Practice problems: a nanobody against a DUF3791 domain-containing protein

The target is a DUF3791 domain-containing protein from Lentisphaerota: MEKKTESEEKLLFTSFCIEEYKAQHGLTGEDVVKLFEKYGVTDYLMAGFDVLHTLGRKMILADIDKFIETRRRKK
The starting binder is a nanobody, and each chain is numbered sequentially as shown: QVQLVESGGALVQPGGSLRLSCAASGFIPGPSQMRWYRQAPGKEREWVAGMIVVLDYKSYEDSVKGRFTISRDDARNTVYLQMNSLKPEDTAVYYCNVLSDDDYWGQGTQVTVSS

Predicted starting complex, target first:
């Protein structure tokens, strides 16, 4: 069963995104986690993993920025 | 409720081609990704192809790369999967998926590749 390994990959990918976003935006880890939870970014990264993990770092961070911007405007 | 409806599944000989279509029964606000998955009997569901809506970015699982092409029409209500050079191992139920604030799935369309 590959389920445990896949879950580990998704968690590692999500942690990677948090660290890179933190570095790019000059935020604390706590601030990034709160921001991601507020706009559902963590859920998106987990649900969209199959496509997202094939992107390079620059494109992943751009996609996250766009995802947040879209949700800010709706609210 | 919005439902996704796949079509185009059929019985085809090895080496043949099919085009699958996926249409939404209503409006899906702000979709993030559009994807195709498949599941053969007794196997886990596997990702086949996907695209990120706001980027011009498409990606494919290794076993279908070069044979399958995901696309979207200009109206953005329909997603396609062009499948060329079909093999018996491509036999599966194919599912359309739209990732938005919610996760939308179709009921699937059967593709059978057999002599």
Every structure and every outcome below is a structure prediction model's opinion of the interface; nothing here was measured in a laboratory.

Problem: The starting design is the first parent. One variant makes two replacements, Arg35Lys in CDR1 and Ser100Tyr in CDR3. Does the modelled interaction gain or lose?

Solution: It gets weaker, so the parent stays. Lys35 keeps what Arg35 had: a side-chain hydrogen bond to the backbone of the target's Ala47, and contact with the target's Val51. Tyr100 gains a hydrogen bond from its own backbone to the target's Arg71, which Ser100 only grazed. The contacts look no poorer, so they don't explain the loss.

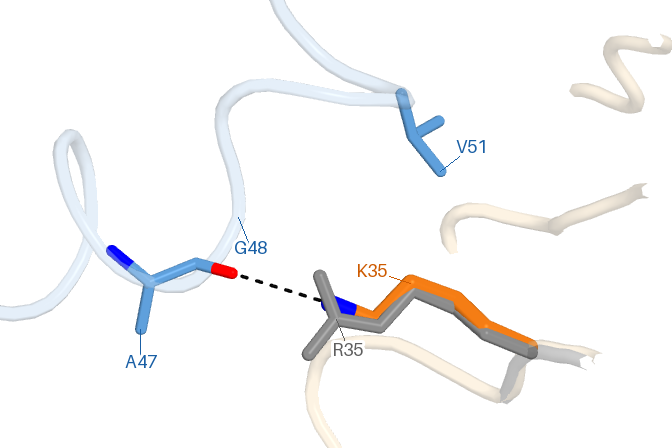
Arg35Lys near the target's Ala47, Gly48 and Val51, with the old side chain gray, the new one orange and the target's residues blue. Here and below, any dashes link polar atoms that lie close in one sampled model; the text counts only contacts that most of the models share.

Problem: From the same parent, a variant combines Leu55Ile in CDR2 with Leu99Ser in CDR3. What happens?

Solution: The modelled interaction gets far weaker, and the parent is kept. In the parent, the binder's Leu55 touches the target's Asp63, and Leu99 rests on the target's Tyr44 and Ala47. With both replaced, the model can't place the binder with confidence. Serine is small and polar, so it probably makes a poor substitute for leucine against Tyr44 and Ala47, but the pair was tested only together.

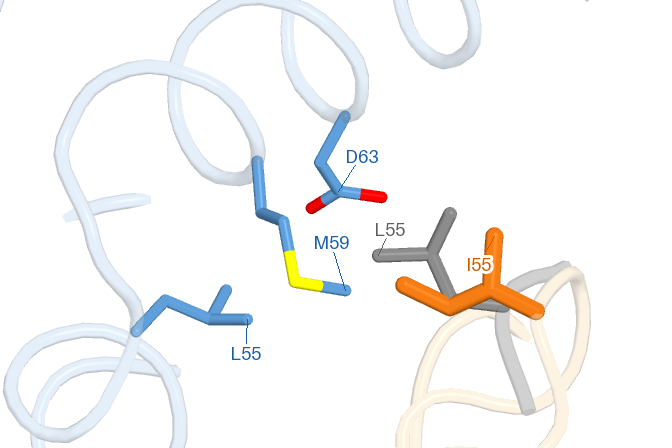
Leu55Ile laid onto the earlier design's pose, near the target's Leu55, Asp63 and Met59.

Problem: Four replacements now go into the unchanged parent: Ser32Arg in CDR1, Ile52Met and Ser59Lys in CDR2, and Leu99Phe in CDR3. Stronger or weaker?

Solution: Far weaker, and the parent stands. Ser32 had touched the target's Tyr44, Ile52 the target's Val51 and Leu55, and Leu99 the target's Tyr44 and Ala47, while Ser59 had hydrogen-bonded to the target's Thr54. None of this survives in a pose the model trusts. Arginine, lysine and phenylalanine are all bulkier than what they replace, so crowding is a plausible cause, though no single replacement can be blamed.

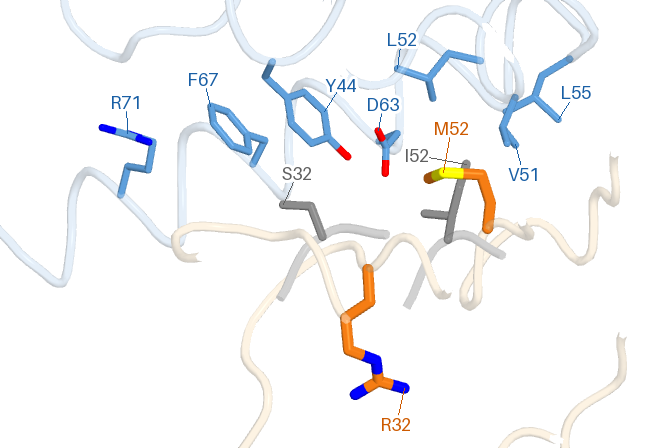
Ile52Met and Ser32Arg, with the target's Tyr44, Val51, Leu55 and Arg71 among the residues drawn.

Problem: The next variant of that parent carries Pro29Glu and Gln33Ala in CDR1, with Gly50Trp and Met51Trp in CDR2. How does it fare?

Solution: The modelled interaction becomes much weaker, so nothing is carried forward. Gln33 had hydrogen-bonded through its side chain to the backbone of the target's Gly48 and also touched Val51. Gly50 and Met51 had only brushed Val51, and Pro29 had no steady contact. The variant yields no reliable placement. Alanine can't make a side-chain hydrogen bond, which may contribute, but the two large tryptophans could matter as much.

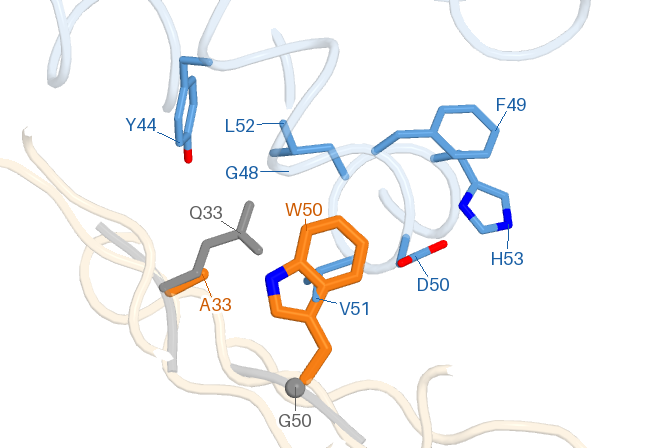
Gly50Trp and Gln33Ala laid onto the earlier design's pose, near the target's Tyr44, Gly48 and Val51.

Problem: Still on the starting design, try Pro29Phe and Gln33Ser in CDR1, Lys58Thr in CDR2 and Leu99Tyr in CDR3. What does the model predict?

Solution: A far weaker interaction; the parent remains. Pro29 and Lys58 had no steady contact to lose. Gln33 had its hydrogen bond to the backbone of the target's Gly48, and Leu99 its contacts with the target's Tyr44 and Ala47. The predicted complex loses its definition. Serine is shorter than glutamine and may not reach as well, but four changes at once leave the cause open.

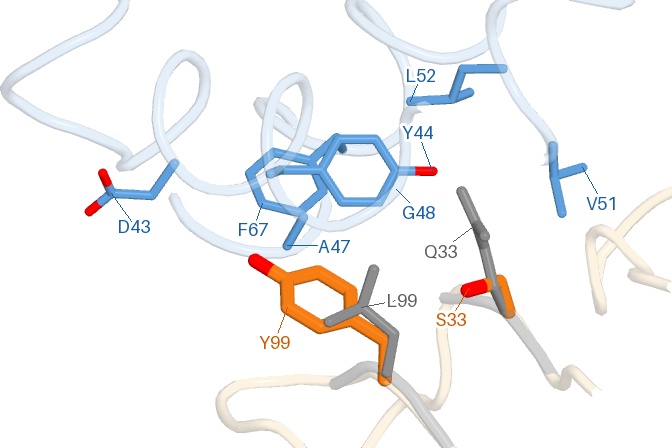
Gln33Ser and Leu99Tyr laid onto the earlier design's pose, near the target's Tyr44, Ala47, Gly48 and Val51.

Problem: A variant of the same parent pairs Arg35Leu in CDR1 with Tyr57Gln in CDR2. Which way does it go?

Solution: The modelled interaction gets far weaker, and the parent holds. Tyr57 had touched the target's Val51, Leu55 and Met59 and hydrogen-bonded to Thr54, while Arg35 had bonded to the backbone of Ala47. Neither set of contacts is confidently recovered. Leucine can't replace arginine's side-chain hydrogen bond, a likely part of the loss.

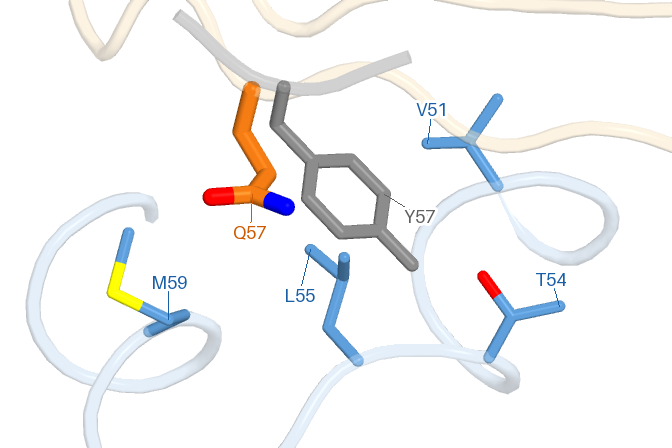
Tyr57Gln near the target's Val51, Thr54, Leu55 and Met59.

Problem: Suppose the same two positions of that parent take smaller side chains, Arg35Asn and Tyr57Thr. Is the result different?

Solution: No: the interaction is again predicted to be much weaker, and the parent is unchanged. The same contacts are at stake, and again the model finds no dependable arrangement. Asparagine is polar but much shorter than arginine, so it may fail to reach the backbone of the target's Ala47. The share due to Tyr57Thr can't be separated.

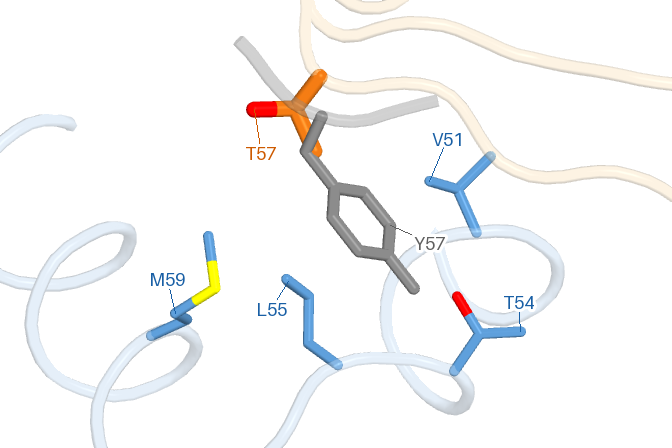
Tyr57Thr laid onto the earlier design's pose, near the target's Val51, Thr54, Leu55 and Met59.

Problem: Now the parent receives Arg35Met in CDR1 and Asp101Ile in CDR3. What follows?

Solution: The modelled interaction weakens drastically, and the parent is retained. Asp101 had formed salt bridges with the target's Arg71 and Lys74, and Arg35 had its bond to the backbone of Ala47. The model loses confidence in the whole placement. Isoleucine has no negative charge to offer two basic residues, which probably hurts, though Arg35Met may hurt too.

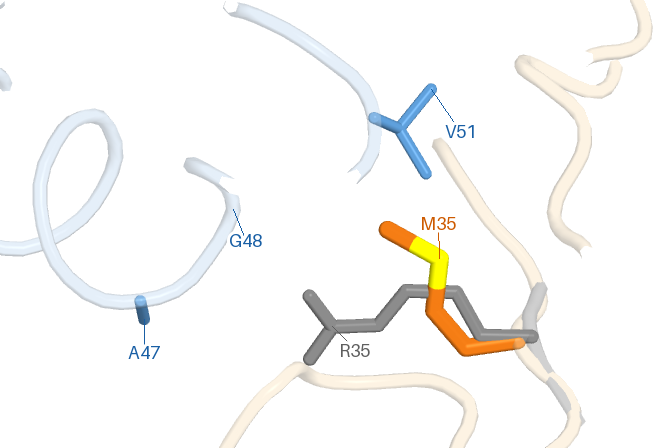
Arg35Met laid onto the earlier design's pose, near the target's Ala47, Gly48 and Val51.

Problem: Two CDR2 replacements are made in the starting design, Val54Ser and Tyr57His. Does the interface improve or suffer?

Solution: The modelled interaction gets stronger, and this variant becomes the new parent. Ser54 keeps Val54's contact with the target's Lys66 and adds a hydrogen bond to Asp63. His57 still touches the target's Leu55 and Met59 but gives up Val51 and both hydrogen bonds to Thr54. Elsewhere, Gln33 gains a hydrogen bond to Tyr44, and Ile52 reaches the target's Leu52. A small polar residue plausibly suits the charged pair Asp63 and Lys66, but the two replacements came together.

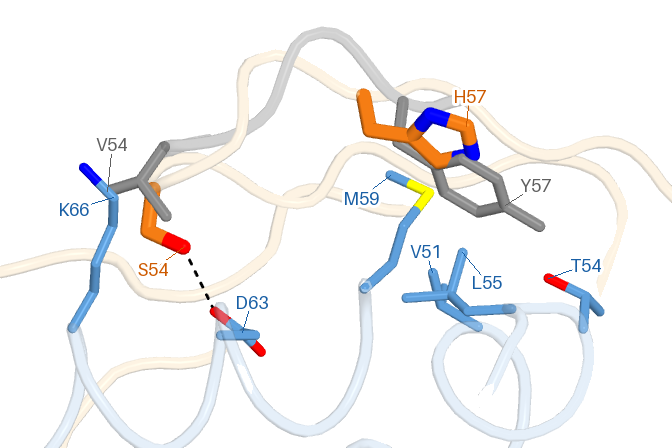
Tyr57His and Val54Ser near the target's Leu55, Met59, Asp63 and Lys66.

Problem: Onto the new parent go Pro29Phe in CDR1 and Asp103Glu in CDR3. Neither original residue has a steady contact with the target. Can such positions matter?

Solution: Apparently so: the modelled interaction gets stronger, and both replacements are carried forward. Phe29 now lies against the target's Thr70 and Lys74. The backbone of Gly30 hydrogen-bonds to Arg71, and Ser32 meets Phe67. Glu103 merely grazes Ala47. The larger phenylalanine probably adds useful surface at this edge, though Asp103Glu isn't ruled out as a contributor.

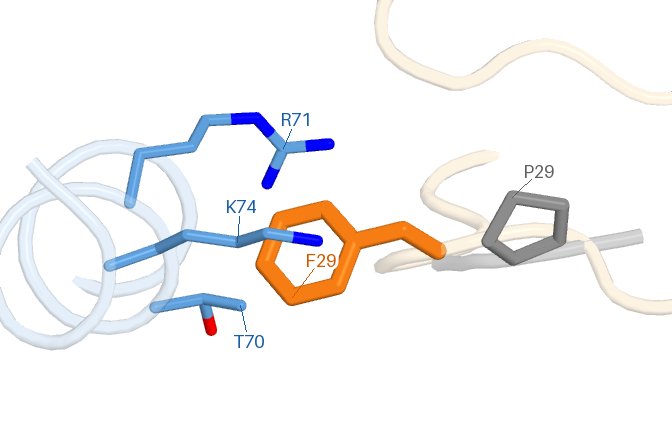
Pro29Phe near the target's Thr70, Arg71 and Lys74.

Problem: With that variant as parent, Ile52Leu and Asp56Gly are introduced in CDR2. What is the effect?

Solution: The strength of the modelled interaction is about unchanged, so the parent stays. Leu52 gives up the target's Val51 and Leu52 for Met59, keeping Leu55 and Asp63. The binder's Leu55 gains contact with the target's Ala62, Asp63 and Lys66, while Ser54 loses its hydrogen bond to Asp63. Position 56 touches nothing steadily before or after. The gains and losses may simply balance.

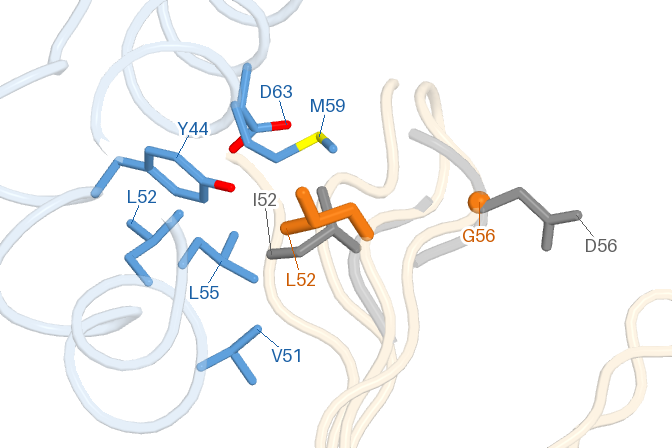
Ile52Leu and Asp56Gly, with the target's Val51, Leu52, Leu55, Met59 and Asp63 among the residues drawn.

Problem: The parent with Phe29 and His57 is now given Gln33Ser in CDR1 and His57Phe in CDR2. Better or worse?

Solution: The modelled interaction gets far weaker, and the parent survives. Gln33 had hydrogen-bonded to the target's Tyr44 and to the backbone of Gly48; His57 had touched Leu55 and Met59. No trustworthy pose remains. The shorter serine may again be unable to span both partners, but Phe57 entered at the same time.

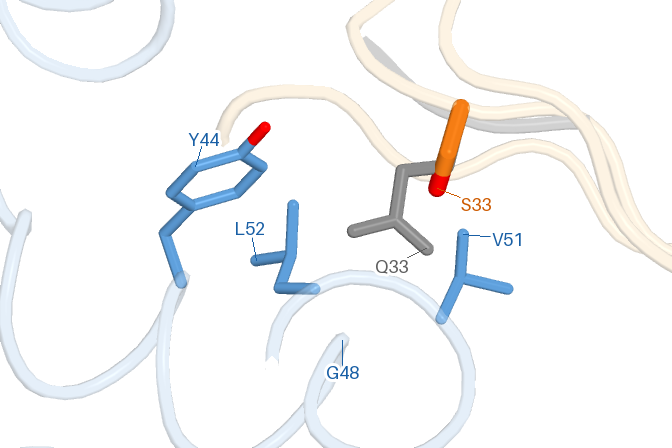
Gln33Ser near the target's Tyr44, Gly48, Val51 and Leu52.

Problem: Ile52Leu and Asp56Gly return on the same parent, this time joined by Met34Leu in CDR1 and His57Lys in CDR2. Does the company change the answer?

Solution: It does: the modelled interaction gets stronger, and all four replacements pass into the new parent. The contact changes at binder positions 52, 54 and 55 match those seen when Ile52Leu and Asp56Gly came without the others. Lys57 touches the target's Leu55 and Met59, just as His57 did, and position 34 has no steady contact in either case. The gain therefore seems to need Met34Leu, His57Lys or both, but the contacts don't show why.

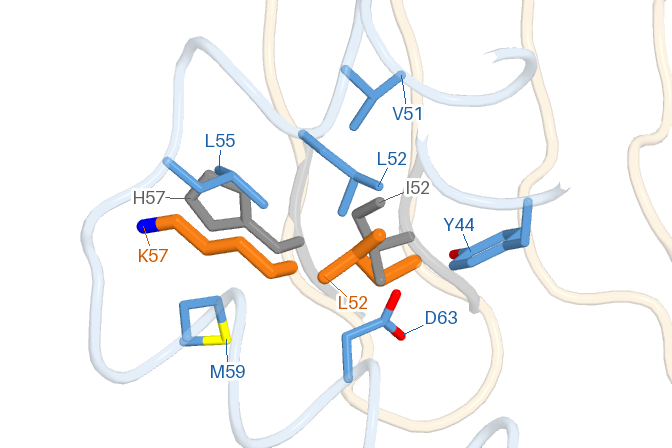
Ile52Leu and His57Lys, with the target's Val51, Leu55, Met59 and Asp63 among the residues drawn.

Problem: The new parent takes Phe29Tyr in CDR1, Ser54Leu and Leu55Phe in CDR2, and Leu99Arg in CDR3. What is the outcome?

Solution: A far weaker modelled interaction, so the parent is kept. Phe29 had covered the target's Thr70, Arg71 and Lys74; Ser54 had touched Lys66; Leu55 had met Met59, Ala62, Asp63 and Lys66; and Leu99 had leaned on Tyr44 and Ala47. The prediction no longer supports a definite complex. Arginine brings a charge to a place where leucine made nonpolar contact, one likely problem among four changes.

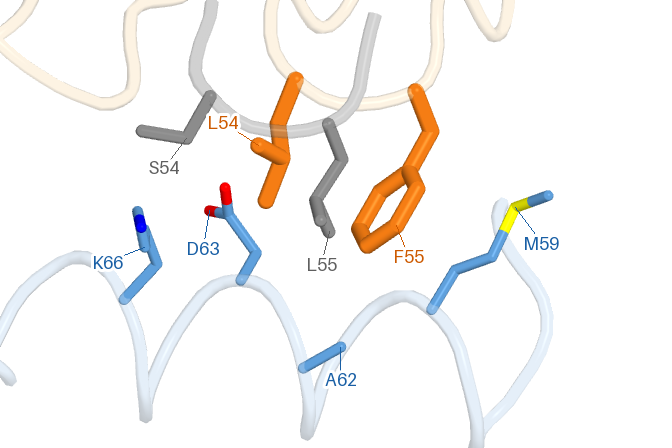
Leu55Phe and Ser54Leu near the target's Met59, Ala62, Asp63 and Lys66.

Problem: The same parent is tested with Arg35Phe in CDR1 and Leu99Ile in CDR3. Is the interface preserved?

Solution: It isn't: the modelled interaction gets much weaker, and the parent stays. Arg35 had bonded to the backbone of the target's Ala47 and touched Val51, while Leu99 had sat on Tyr44 and Ala47. The model no longer commits to a binding pose. Phenylalanine can't supply the side-chain hydrogen bond, a reasonable suspect, though the subtler Leu99Ile can't be cleared.

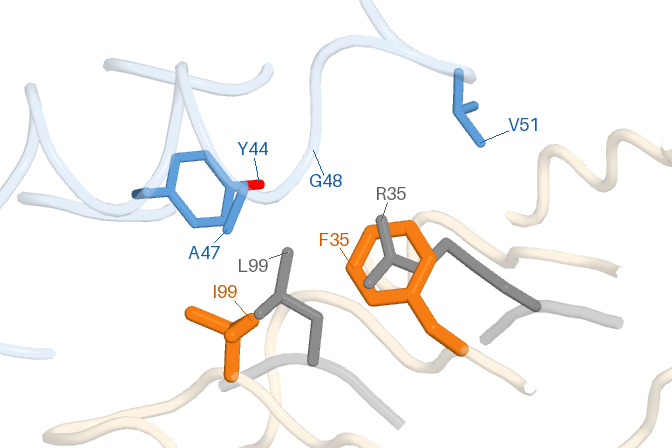
Arg35Phe and Leu99Ile near the target's Tyr44, Ala47, Gly48 and Val51.

Problem: In that parent, Ser32Trp in CDR1 and Ser59Gln in CDR2 both enlarge a side chain. Does more surface help?

Solution: Not here: the modelled interaction gets weaker, and the parent remains. Trp32 keeps the target's Tyr44 and Phe67 and adds Thr70. Gln59 keeps the hydrogen bond to Thr54, adds one to that residue's backbone, and touches Val51 and Leu55. Yet Phe29 loses Arg71 and Lys74, and Gly30 loses its backbone hydrogen bond to Arg71. The bulky tryptophan may displace its CDR1 neighbours.

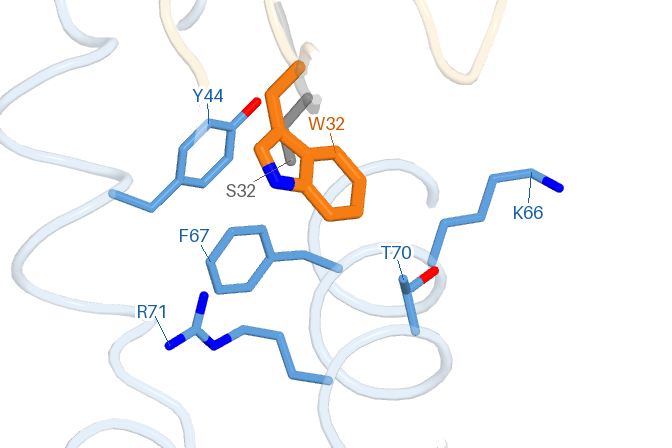
Ser32Trp near the target's Tyr44, Lys66, Phe67, Thr70 and Arg71.

Problem: Two CDR3 replacements, Leu99Val and Asp101Gln, are made in the same parent. How much do they matter?

Solution: Enough that the modelled interaction gets weaker, and the parent is unchanged. Val99 keeps the target's Tyr44 but loses Ala47. Gln101 just skims Tyr39 and Arg71, where Asp101 had a salt bridge with Arg71. Ser54 regains its hydrogen bond to Asp63, but Phe29 loses Arg71 and the binder's Leu55 loses Asp63. Uncharged glutamine can't form the salt bridge, a probable part of the cost.

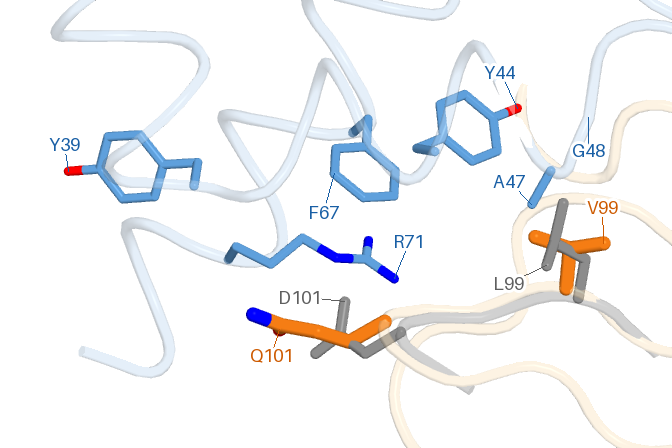
Leu99Val and Asp101Gln, with the target's Tyr39, Tyr44, Ala47 and Arg71 among the residues drawn.

The last parent is thus the best design overall, with a modelled interaction far stronger than the starting one. It carries Pro29Phe, Met34Leu, Ile52Leu, Val54Ser, Asp56Gly, Tyr57Lys and Asp103Glu: QVQLVESGGALVQPGGSLRLSCAASGFIFGPSQLRWYRQAPGKEREWVAGMLVSLGKKSYEDSVKGRFTISRDDARNTVYLQMNSLKPEDTAVYYCNVLSDDEYWGQGTQVTVSS

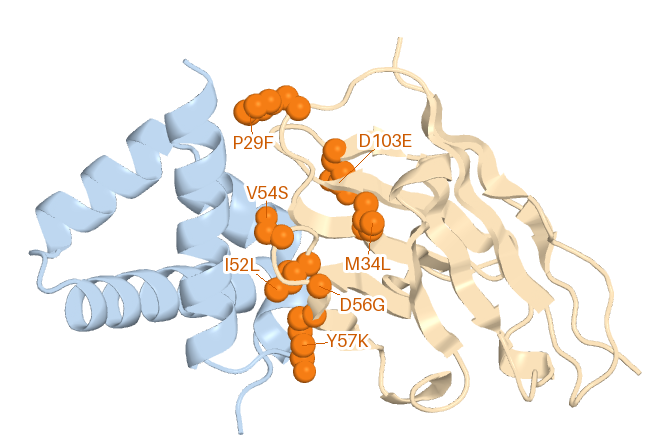
The whole final complex, target pale blue and binder pale orange, with the side chains that differ from the start as orange spheres.

What, then, do the predictions favor in a binder for this target? In CDR1, they favor keeping Gln33, whose side chain bonds to Tyr44 and the backbone of Gly48, and Arg35, which bonds to the backbone of Ala47. Every variant that altered either was weaker, even with lysine at 35, though always alongside other changes. Phenylalanine at 29 suits the edge formed by Thr70, Arg71 and Lys74, provided the rest of the interface is intact; it appeared in one failed combination too. Small serines at 32 and 59 look safer than bulky replacements.

In CDR2, serine at 54 fits beside Asp63 and Lys66, and leucine at 55 is best left alone, since isoleucine and phenylalanine both appeared in failures. Leucine is tolerated at 52. Position 57 doesn't need tyrosine: histidine and lysine both appeared in stronger variants. In CDR3, leucine at 99 should meet Tyr44 and Ala47, and a negative charge at 101 should face Arg71. The predictions warn against losing that charge or altering Leu99, even conservatively. Because replacements were always tested in groups, each of these lessons is a well-supported suspicion rather than an isolated effect.